Changing a nanobody interface against a Roadblock/LAMTOR2 domain

The target was a Roadblock/LAMTOR2 domain-containing protein from Pleurotus: MSTPEIDHTLSLLSSHRTVLGYVVLSRGHPHGIVRQSGVIFDGEHGRKYAIAIGKIMESVQSSLEDLSDDPNGGDEVRFLRIRTKRHEIMVSPDDKYLLAVLHDPAS

The starting binder was a 117-residue nanobody: QWQLVESGGGLVQAGGSLRLSCTASGFTKDNKLTGWYRQTAGNEREWVAFILGVTYIFYADSVKGRFTISRDNAKNTVYLQMNSLKPEDTAVYYCAAVSITRLKISWGQGTPVTVSS

This is the structural model for those sequences.
């Protein structure tokens, strides 16, 4: 199964009325945008928003790692949900990338 | 490497219920975009439901109100509760998990569901 199949699956996310957009970011520094959908991620403001989400996720991960002396013993973020005044941001990290989905929580 | 194992399929009369399970084994299964597709003979796989995290849930229009997807992270399992089953729900049901790192979908082998009138 190939790249067109995953793009189709991600597009199903964008087709739901509550989803404002999604982004796939590379983890590490600097965050690169691999995939995006939704006008909220367009333009310079949208790019900055996507990068900010990546920074937030890695900051949470780093803070949890600071609780452990063992490089492989620290806890790992598996899902991050951020409810803001305007939106809800759902971040699903993976090894090299993360998926972030913005949606309207009023629905 | 990820393995997805479906269970819970079978034969049921229209109006009945079944609960499908999809258990993942291998590394990092929690909170991925996971869901169900189904396929009838001679047709493309049809999306049924997705779950992201625990609470962000999407359904195909044809199953809304009848099917419920849920997740038990302690068991690394995603469930599809199918109620008010109709003969048109007859299909092989596949569990699907999106691997963002590999940019692909991992599929289970499928569990057949037959709804008799």
């Amino acid at each position: 199964m190939s790249t067109p199949e995953i793009d189709h699956t991600l597009s199903l996310l964008s087709s739901h009325r509550t989803v404002l957009g999604y982004v796939v970011l590379s983890r590490g520094h600097p965050h690169g945008i691999v995939r995006q959908s939704g006008v909220i991620f367009d333009g310079e403001h949208g790019r900055k928003y996507a990068i900010a989400i990546g920074k937030i996720m890695e900051s949470v991960q780093s803070s949890l790692e600071d609780l452990s002396d063992d490089p492989n013993g620290g806890d790992e973020v598996r899902f991050l949900r951020i409810r803001t005044k305007r939106h809800e941001i759902m971040v699903s990290p993976d090894d090299k990338y993360l998926l972030a989905v913005l949606h309207d929580p009023a629905s | 490497q990820w393995q997805l194992v479906e269970s819970g399929g079978g034969l049921v009369q229209a109006g009945g219920s079944l609960r499908l399970s999809c258990t993942a084994s291998g590394f990092t299964k929690d909170n991925k975009l996971t869901g169900w597709y189904r396929q009838t003979a001679g047709n493309e796989r049809e999306w049924v439901a997705f779950i992201l995290g625990v609470t962000y849930i999407f359904y195909a229009d044809s199953v809304k109100g009848r099917f419920t997807i849920s997740r038990d992270n302690a068991k690394n399992t995603v469930y599809l509760q199918m109620n008010s089953l109709k003969p048109e729900d007859t299909a092989v049901y596949y569990c699907a998990a999106v691997s963002i790192t590999r940019l692909k979908i991992s599929w289970g082998q499928g569990t057949p569901v037959t709804v008799s009138s």

The site combined a target helix bearing Glu5, Ile6, Thr9 and Leu13, strands bearing Met90, Leu99 and Val101, and a charged loop at Asp94, Asp95 and Lys96. The binder met it with some framework residues and its three variable loops, CDR1, CDR2 and CDR3. Numbering is sequential along each chain and follows no antibody scheme.

All structures and binding effects described here were computed, not measured. Each trial altered the best design so far, the incumbent, and was compared with it.

Trial 1 tested Leu52Phe in CDR2, which I'd call neutral for predicted binding. Leucine had rested against target Phe79, Met90 and Val101. The ring kept these partners and also reached Ser92 and Leu99, so this largely nonpolar patch apparently had room for more bulk without rewarding it. Leucine stayed.

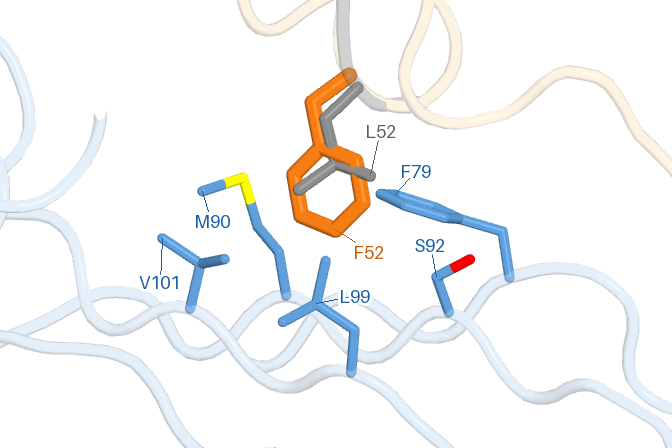
Leu52Phe is shown with the old side chain in gray, the new one in orange, and target Phe79, Met90, Ser92, Leu99 and Val101 in blue. Each close-up shows one of several predicted models, with close polar atoms joined by dashes; the description keeps to bonds found in a majority of the models.

In trial 2, the Leu52Val variant lost predicted affinity and was dropped. It could not be placed reliably on the target, so its contacts were unknown. Valine is shorter than leucine and may have fallen short of target Phe79, Met90 and Val101.

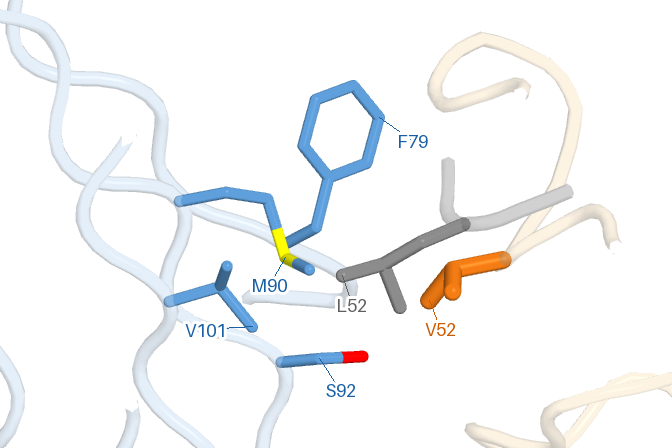
Leu52Val is shown with target Phe79, Met90, Ser92 and Val101.

In trial 3, Ile105Lys in CDR3 seemed to leave modelled affinity lower. Isoleucine had lain against target Glu5, whereas the variant found no convincing position. Although lysine can pair with glutamate, a compact nonpolar side chain perhaps suited this part of the helix better. The starting design remained the incumbent.

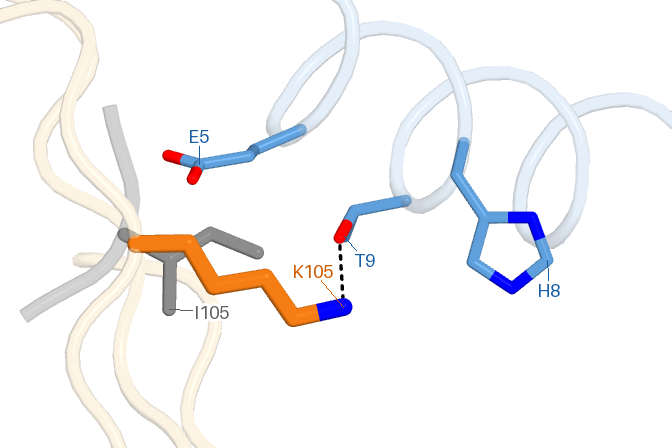
Ile105Lys is shown with target Glu5, His8 and Thr9.

The binder with Lys104Val, in trial 4, was expected to bind more avidly than the incumbent, and replaced it. This CDR3 lysine had only grazed target Met1 and Ile6, and valine only grazed Ile6. The binder shifted, however: its Leu33 moved from target Leu13 to Thr9, its Trp47 reached His8, and its Tyr37 exchanged a hydrogen bond to Thr9 for contact with Glu5. The benefit was probably indirect.

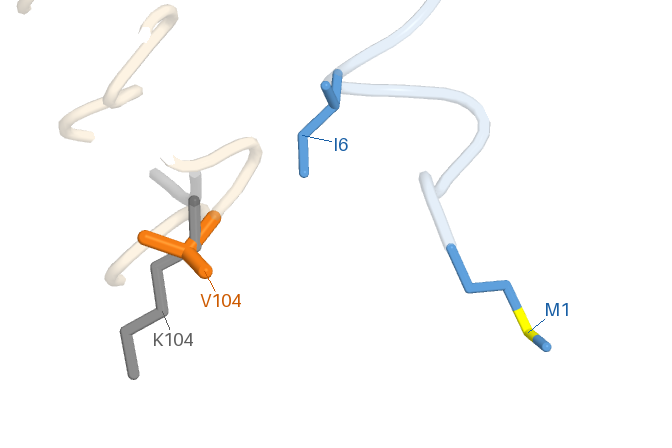
Lys104Val is shown with target Met1 and Ile6.

Trial 5 combined CDR1 and CDR2 changes in Asp30Arg/Thr55Met, which I'd call a heavy loser for predicted binding. In the shifted incumbent, Asp30 had no lasting partner and Thr55 merely brushed target Arg81 and His103. The discarded variant gave no dependable complex, so the contacts did not explain the loss, and neither change could be singled out.

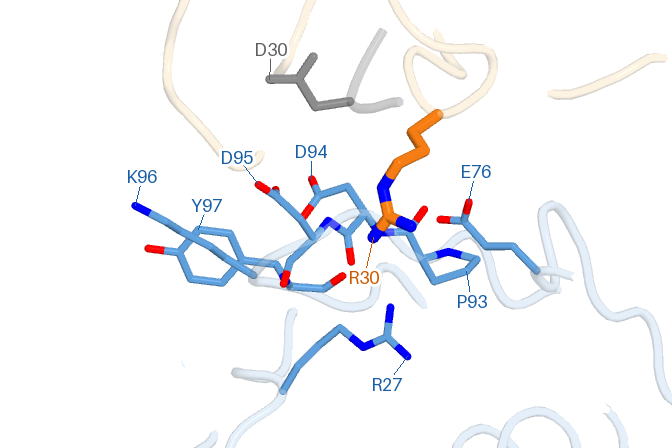
Asp30Arg is shown near target Arg27, Glu76 and Pro93 through Tyr97, with the variant laid onto the earlier design's pose.

In trial 6, the Thr55Ile/Tyr56Asn variant roughly kept its predicted affinity and was not adopted. In CDR2, Tyr56 had covered target Val19, Met90, Val101 and His103. Asparagine offered only a hydrogen bond to His103, but Ile55 now leaned on Met90 and His103. Nonpolar contact gained at one position may have offset that lost at its neighbor.

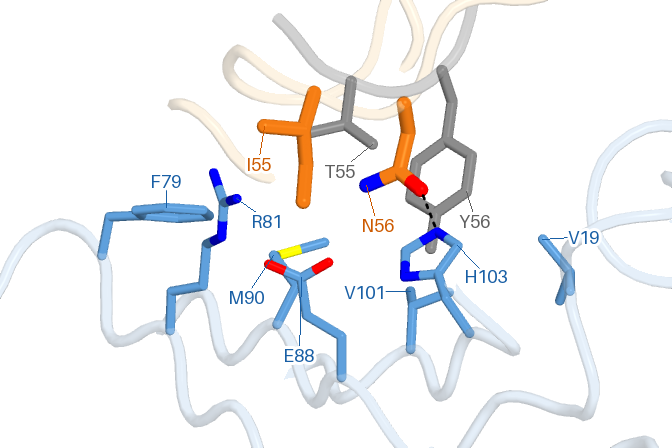
Thr55Ile/Tyr56Asn is shown with target residues including Val19, Arg81, Met90, Val101 and His103.

In trial 7, Arg102Leu in CDR3 appeared to leave computed affinity lower. Leucine preserved contact with target Tyr97 but gave up arginine's salt bridges to Asp94 and Asp95, and binder Leu103 lost touch with target Leu10. A positive charge beside the acidic loop probably helped, and arginine was retained.

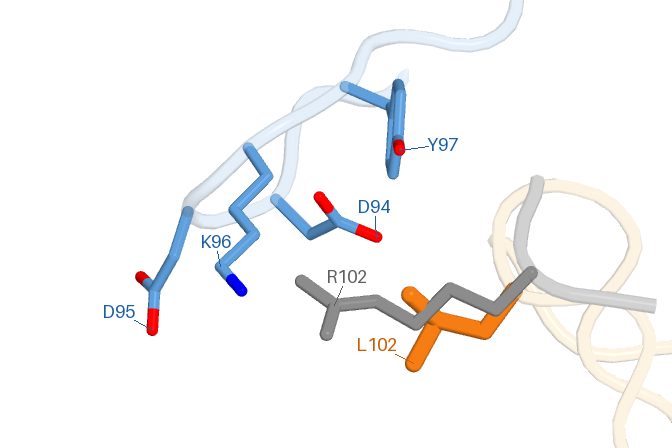
Arg102Leu is shown with target Asp94, Asp95, Lys96 and Tyr97.

With Ile100Trp in CDR3, the binder of trial 8 was predicted to bind less avidly than the incumbent. Tryptophan kept isoleucine's contacts with target Leu10 and Leu99 and added Asp94. The binder moved, gaining polar contacts but losing packing against target Glu5, His8 and Leu12. The large ring seemingly fitted only at a cost along the helix, and isoleucine stayed.

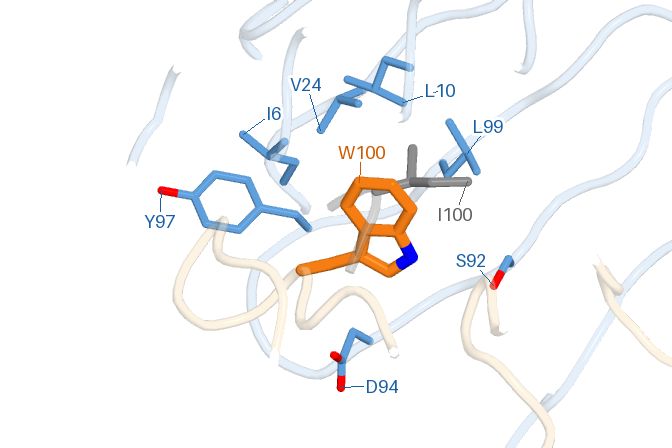
Ile100Trp is shown near target Leu10, Asp94 and Leu99, with the old binder laid onto the new pose.

Trial 9 tested Tyr56Thr/Leu103Phe, which I'd judge a loser by a wide margin for predicted binding. It removed the ring lying over target Val19, Met90, Val101 and His103, and enlarged a CDR3 leucine that met target Ile6, Leu10 and Arg35. No trustworthy arrangement emerged. Lost contact, crowding or both could have been responsible, and neither change was kept.

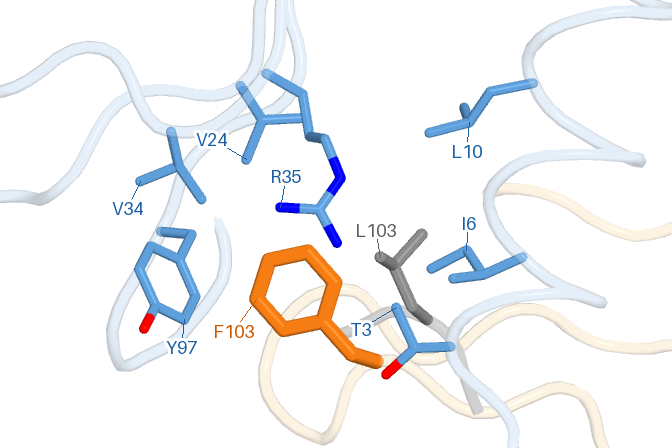
Leu103Phe is shown with target residues including Ile6, Leu10 and Arg35.

In trial 10, the Thr101Asp variant gained predicted affinity and became the incumbent. This CDR3 threonine had touched target Val24, Tyr97 and Leu99 and hydrogen-bonded to Asp94. Aspartate settled against the loop, hydrogen-bonding to the backbone of target Asp95, Lys96 and Tyr97 while its own backbone bonded to Asp94. Backbone NH groups can cradle a carboxylate, which plausibly outweighed repulsion from Asp94 and Asp95. The binder also shifted, forming salt bridges from its Asp30 and Lys32 to target Arg78 and Asp94, respectively.

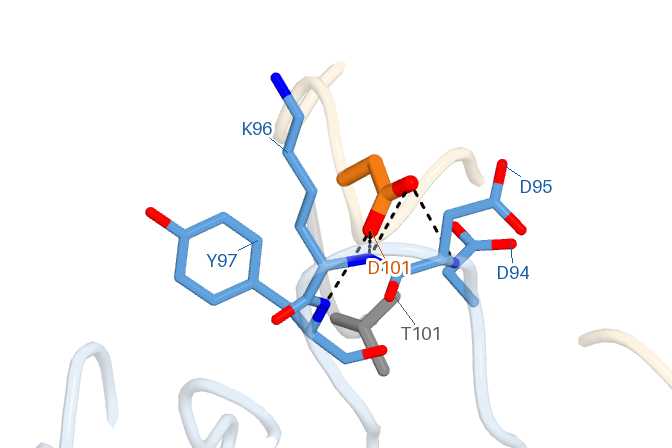
Thr101Asp is shown near target Asp94 through Tyr97, with the old binder laid onto the new pose.

In trial 11, Leu33Phe/Phe58Arg seemed to leave predicted affinity lower, and the incumbent stood. Both original residues had touched target Leu13. In CDR1, Phe33 kept that contact and added Thr9 and Leu99, while in CDR2, Arg58 retained only His16. The binder also traded its Lys32 salt bridge for one from Lys29. Either the added bulk or the added charge might have been unfavorable.

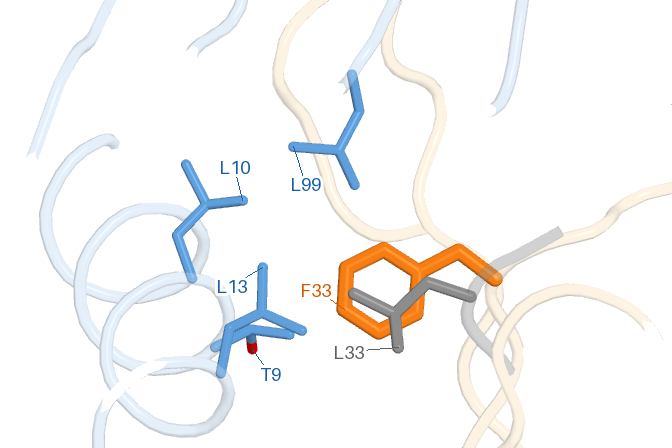
Leu33Phe is shown with target Thr9, Leu10, Leu13 and Leu99.

The binder with Leu103Glu, in trial 12, was expected to bind far less avidly than the incumbent and was rejected. Leucine by then only skimmed target Ile6, Val24, Val34 and Arg35, and the variant could not be positioned with confidence. A carboxylate may have been costly in these mostly nonpolar surroundings, despite the nearby arginine.

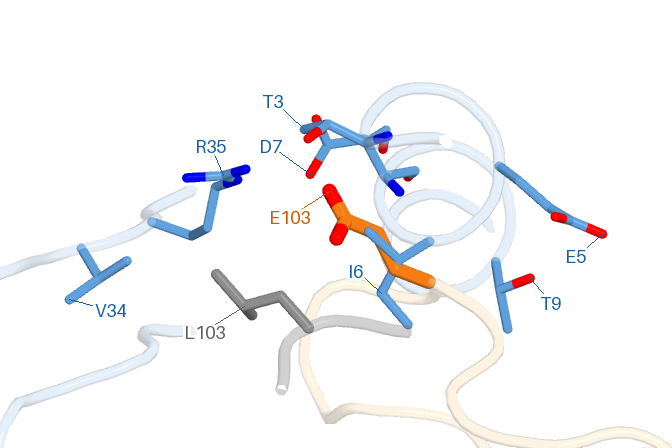
Leu103Glu is shown near target Ile6, Asp7, Val34 and Arg35, with the variant laid onto the earlier design's pose.

Trial 13 tested Leu52Asn, and I'd call it a severe loser for modelled binding. Asparagine made a hydrogen bond to target Ser92 but surrendered leucine's packing against Phe79 and Val101. The polar contact was apparently a poor exchange for covering a hydrophobic patch, and leucine again stayed.

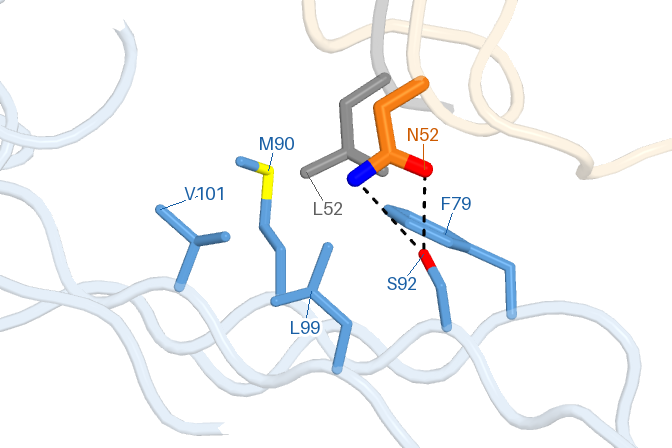
Leu52Asn is shown with target Phe79, Met90, Ser92, Leu99 and Val101.

In trial 14, the Leu103Gly/Ile105Ala variant suffered a large loss of predicted affinity and was set aside. Of leucine's light contacts, glycine kept only that with target Ile6, while alanine held Glu5 but lost Ile6. Removing nonpolar surface and making CDR3 more flexible were both plausible causes, but the changes were not tested separately.

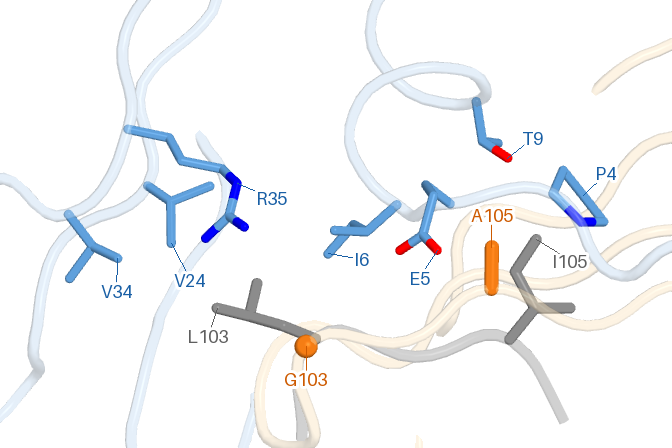
Leu103Gly/Ile105Ala is shown with target residues including Glu5, Ile6, Val24, Val34 and Arg35.

In trial 15, Leu33Tyr appeared to leave computed affinity lower and was not kept. Leucine had rested on target Leu13, whereas tyrosine hydrogen-bonded to the side chain and backbone of Ser92. Binder Asn31 and Leu52 both lost contact with target Phe79, although binder Val54 gained it. The new bonds seemingly did not repay the disturbed packing.

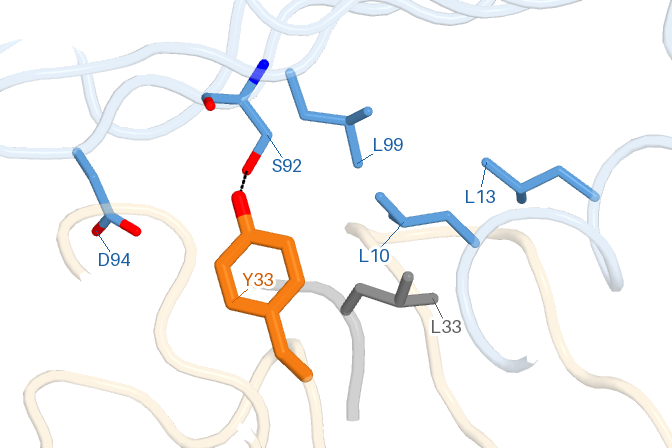
Leu33Tyr is shown with target Leu10, Leu13, Ser92, Asp94 and Leu99.

With Asp101Glu, the binder of trial 16 was predicted to bind far less avidly than the incumbent. Glutamate still touched target Lys96 and lay near the negative charges of Asp94 and Asp95, but it made none of aspartate's hydrogen bonds to the loop. An extra methylene group apparently spoiled the fit while leaving the repulsion. Aspartate was retained.

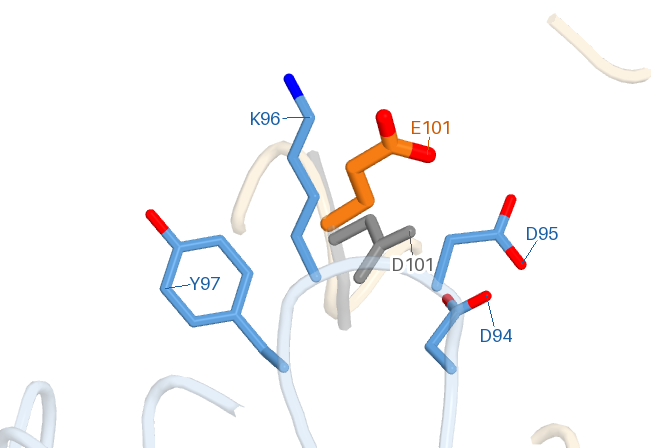
Asp101Glu is shown with target Asp94, Asp95, Lys96 and Tyr97.

Trial 17 tested Phe58Leu/Ile105Val, which I'd call a big winner for predicted binding, and both changes were carried forward. Leu58 kept contact with target His16 but not Leu13, which binder Phe50 now reached. Val105 met target Glu5 and Ile6, as isoleucine had. Elsewhere, binder Lys29 gained salt bridges to target Asp94 and Asp95, while some contacts with Thr9, Leu12 and Phe79 disappeared. The smaller side chains may have let their neighbors settle better, but neither could be credited alone.

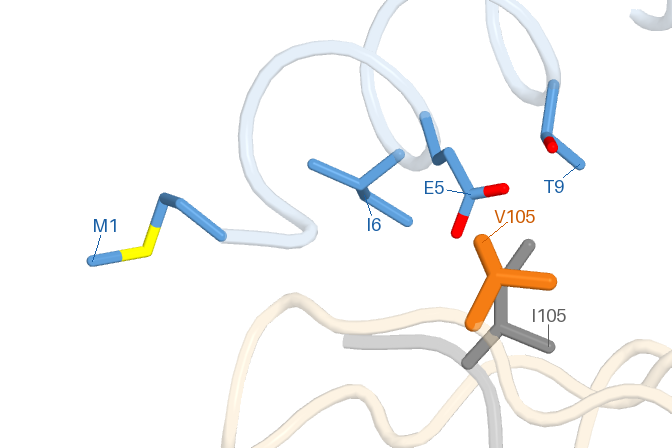
Ile105Val is shown with target Met1, Glu5, Ile6 and Thr9.

In trial 18, the Asp30Ser variant kept about the same predicted affinity. Aspartate had lain against target Arg78 and formed a salt bridge with it, whereas serine hardly reached it. That bridge seemed to contribute little, as is common when water competes for the charges. The incumbent stood.

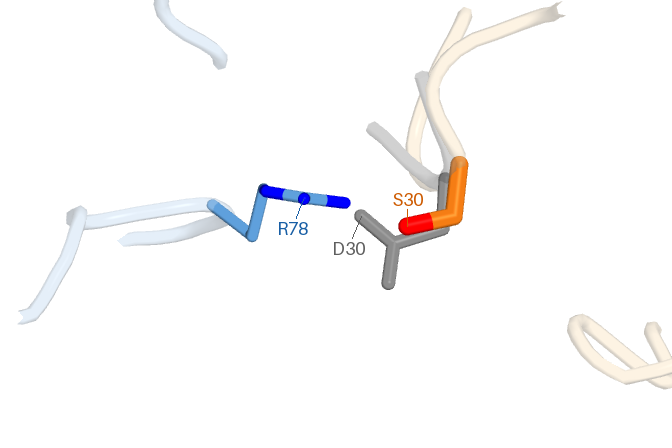
Asp30Ser is shown with target Arg78.

In trial 19, Val98Ile in CDR3 seemed to leave modelled affinity about where it was. Valine had touched target Ile6, and isoleucine extended to Thr9 and Leu10 as well. The helix accommodated the extra carbon without evident benefit, so valine stayed.

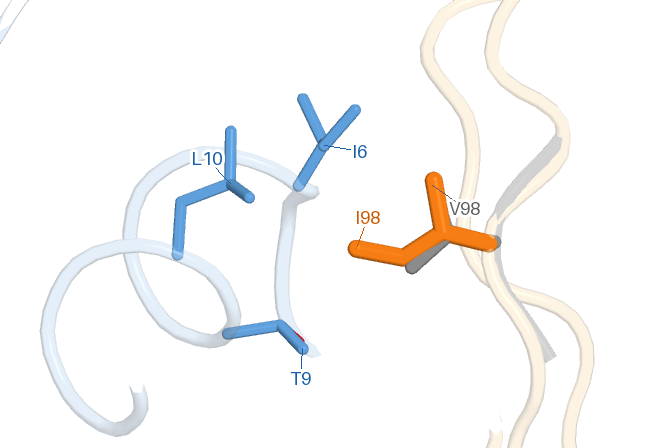
Val98Ile is shown with target Ile6, Thr9 and Leu10.

The best design overall came from trial 17 and carried Phe58Leu/Thr101Asp/Lys104Val/Ile105Val. It was predicted to bind far better than the starting nanobody, through a confidently modelled interface.

Its sequence was: QWQLVESGGGLVQAGGSLRLSCTASGFTKDNKLTGWYRQTAGNEREWVAFILGVTYILYADSVKGRFTISRDNAKNTVYLQMNSLKPEDTAVYYCAAVSIDRLVVSWGQGTPVTVSS

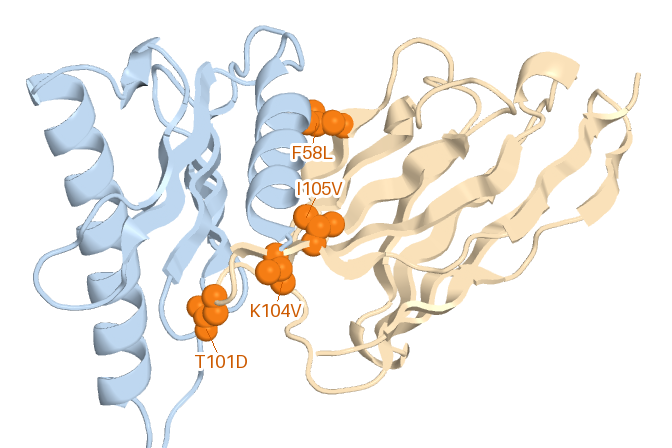
The final complex is shown with the target in pale blue, the binder in pale orange, and side chains that differ from the start as orange spheres.

Over this target's helix and strands, the predictions favored nonpolar side chains of moderate size. Binder position 52 did best with leucine or phenylalanine against the patch around target Phe79, and position 100 with isoleucine beside target Leu99. Leucine was preferred at binder positions 33 and 103, valine at 104, and Leu58 together with Val105. Binder Phe50 and Trp107 also lay along the helix but were never varied, while Tyr56 covered the strands and could give way to asparagine when accompanied by Ile55.

At the target's charged loop, the predictions favored binder Asp101, whose length appeared to match the backbone, with positive charge nearby. Binder Arg102 did better than leucine when tested, and Lys29 supplied the salt bridges there in the final design. The predictions argued against lengthening Asp101, putting tryptophan at 100, shortening 52 to valine, placing glutamate at 103 or lysine at 105, and trading nonpolar contact at 33 or 52 for hydrogen bonds to target Ser92.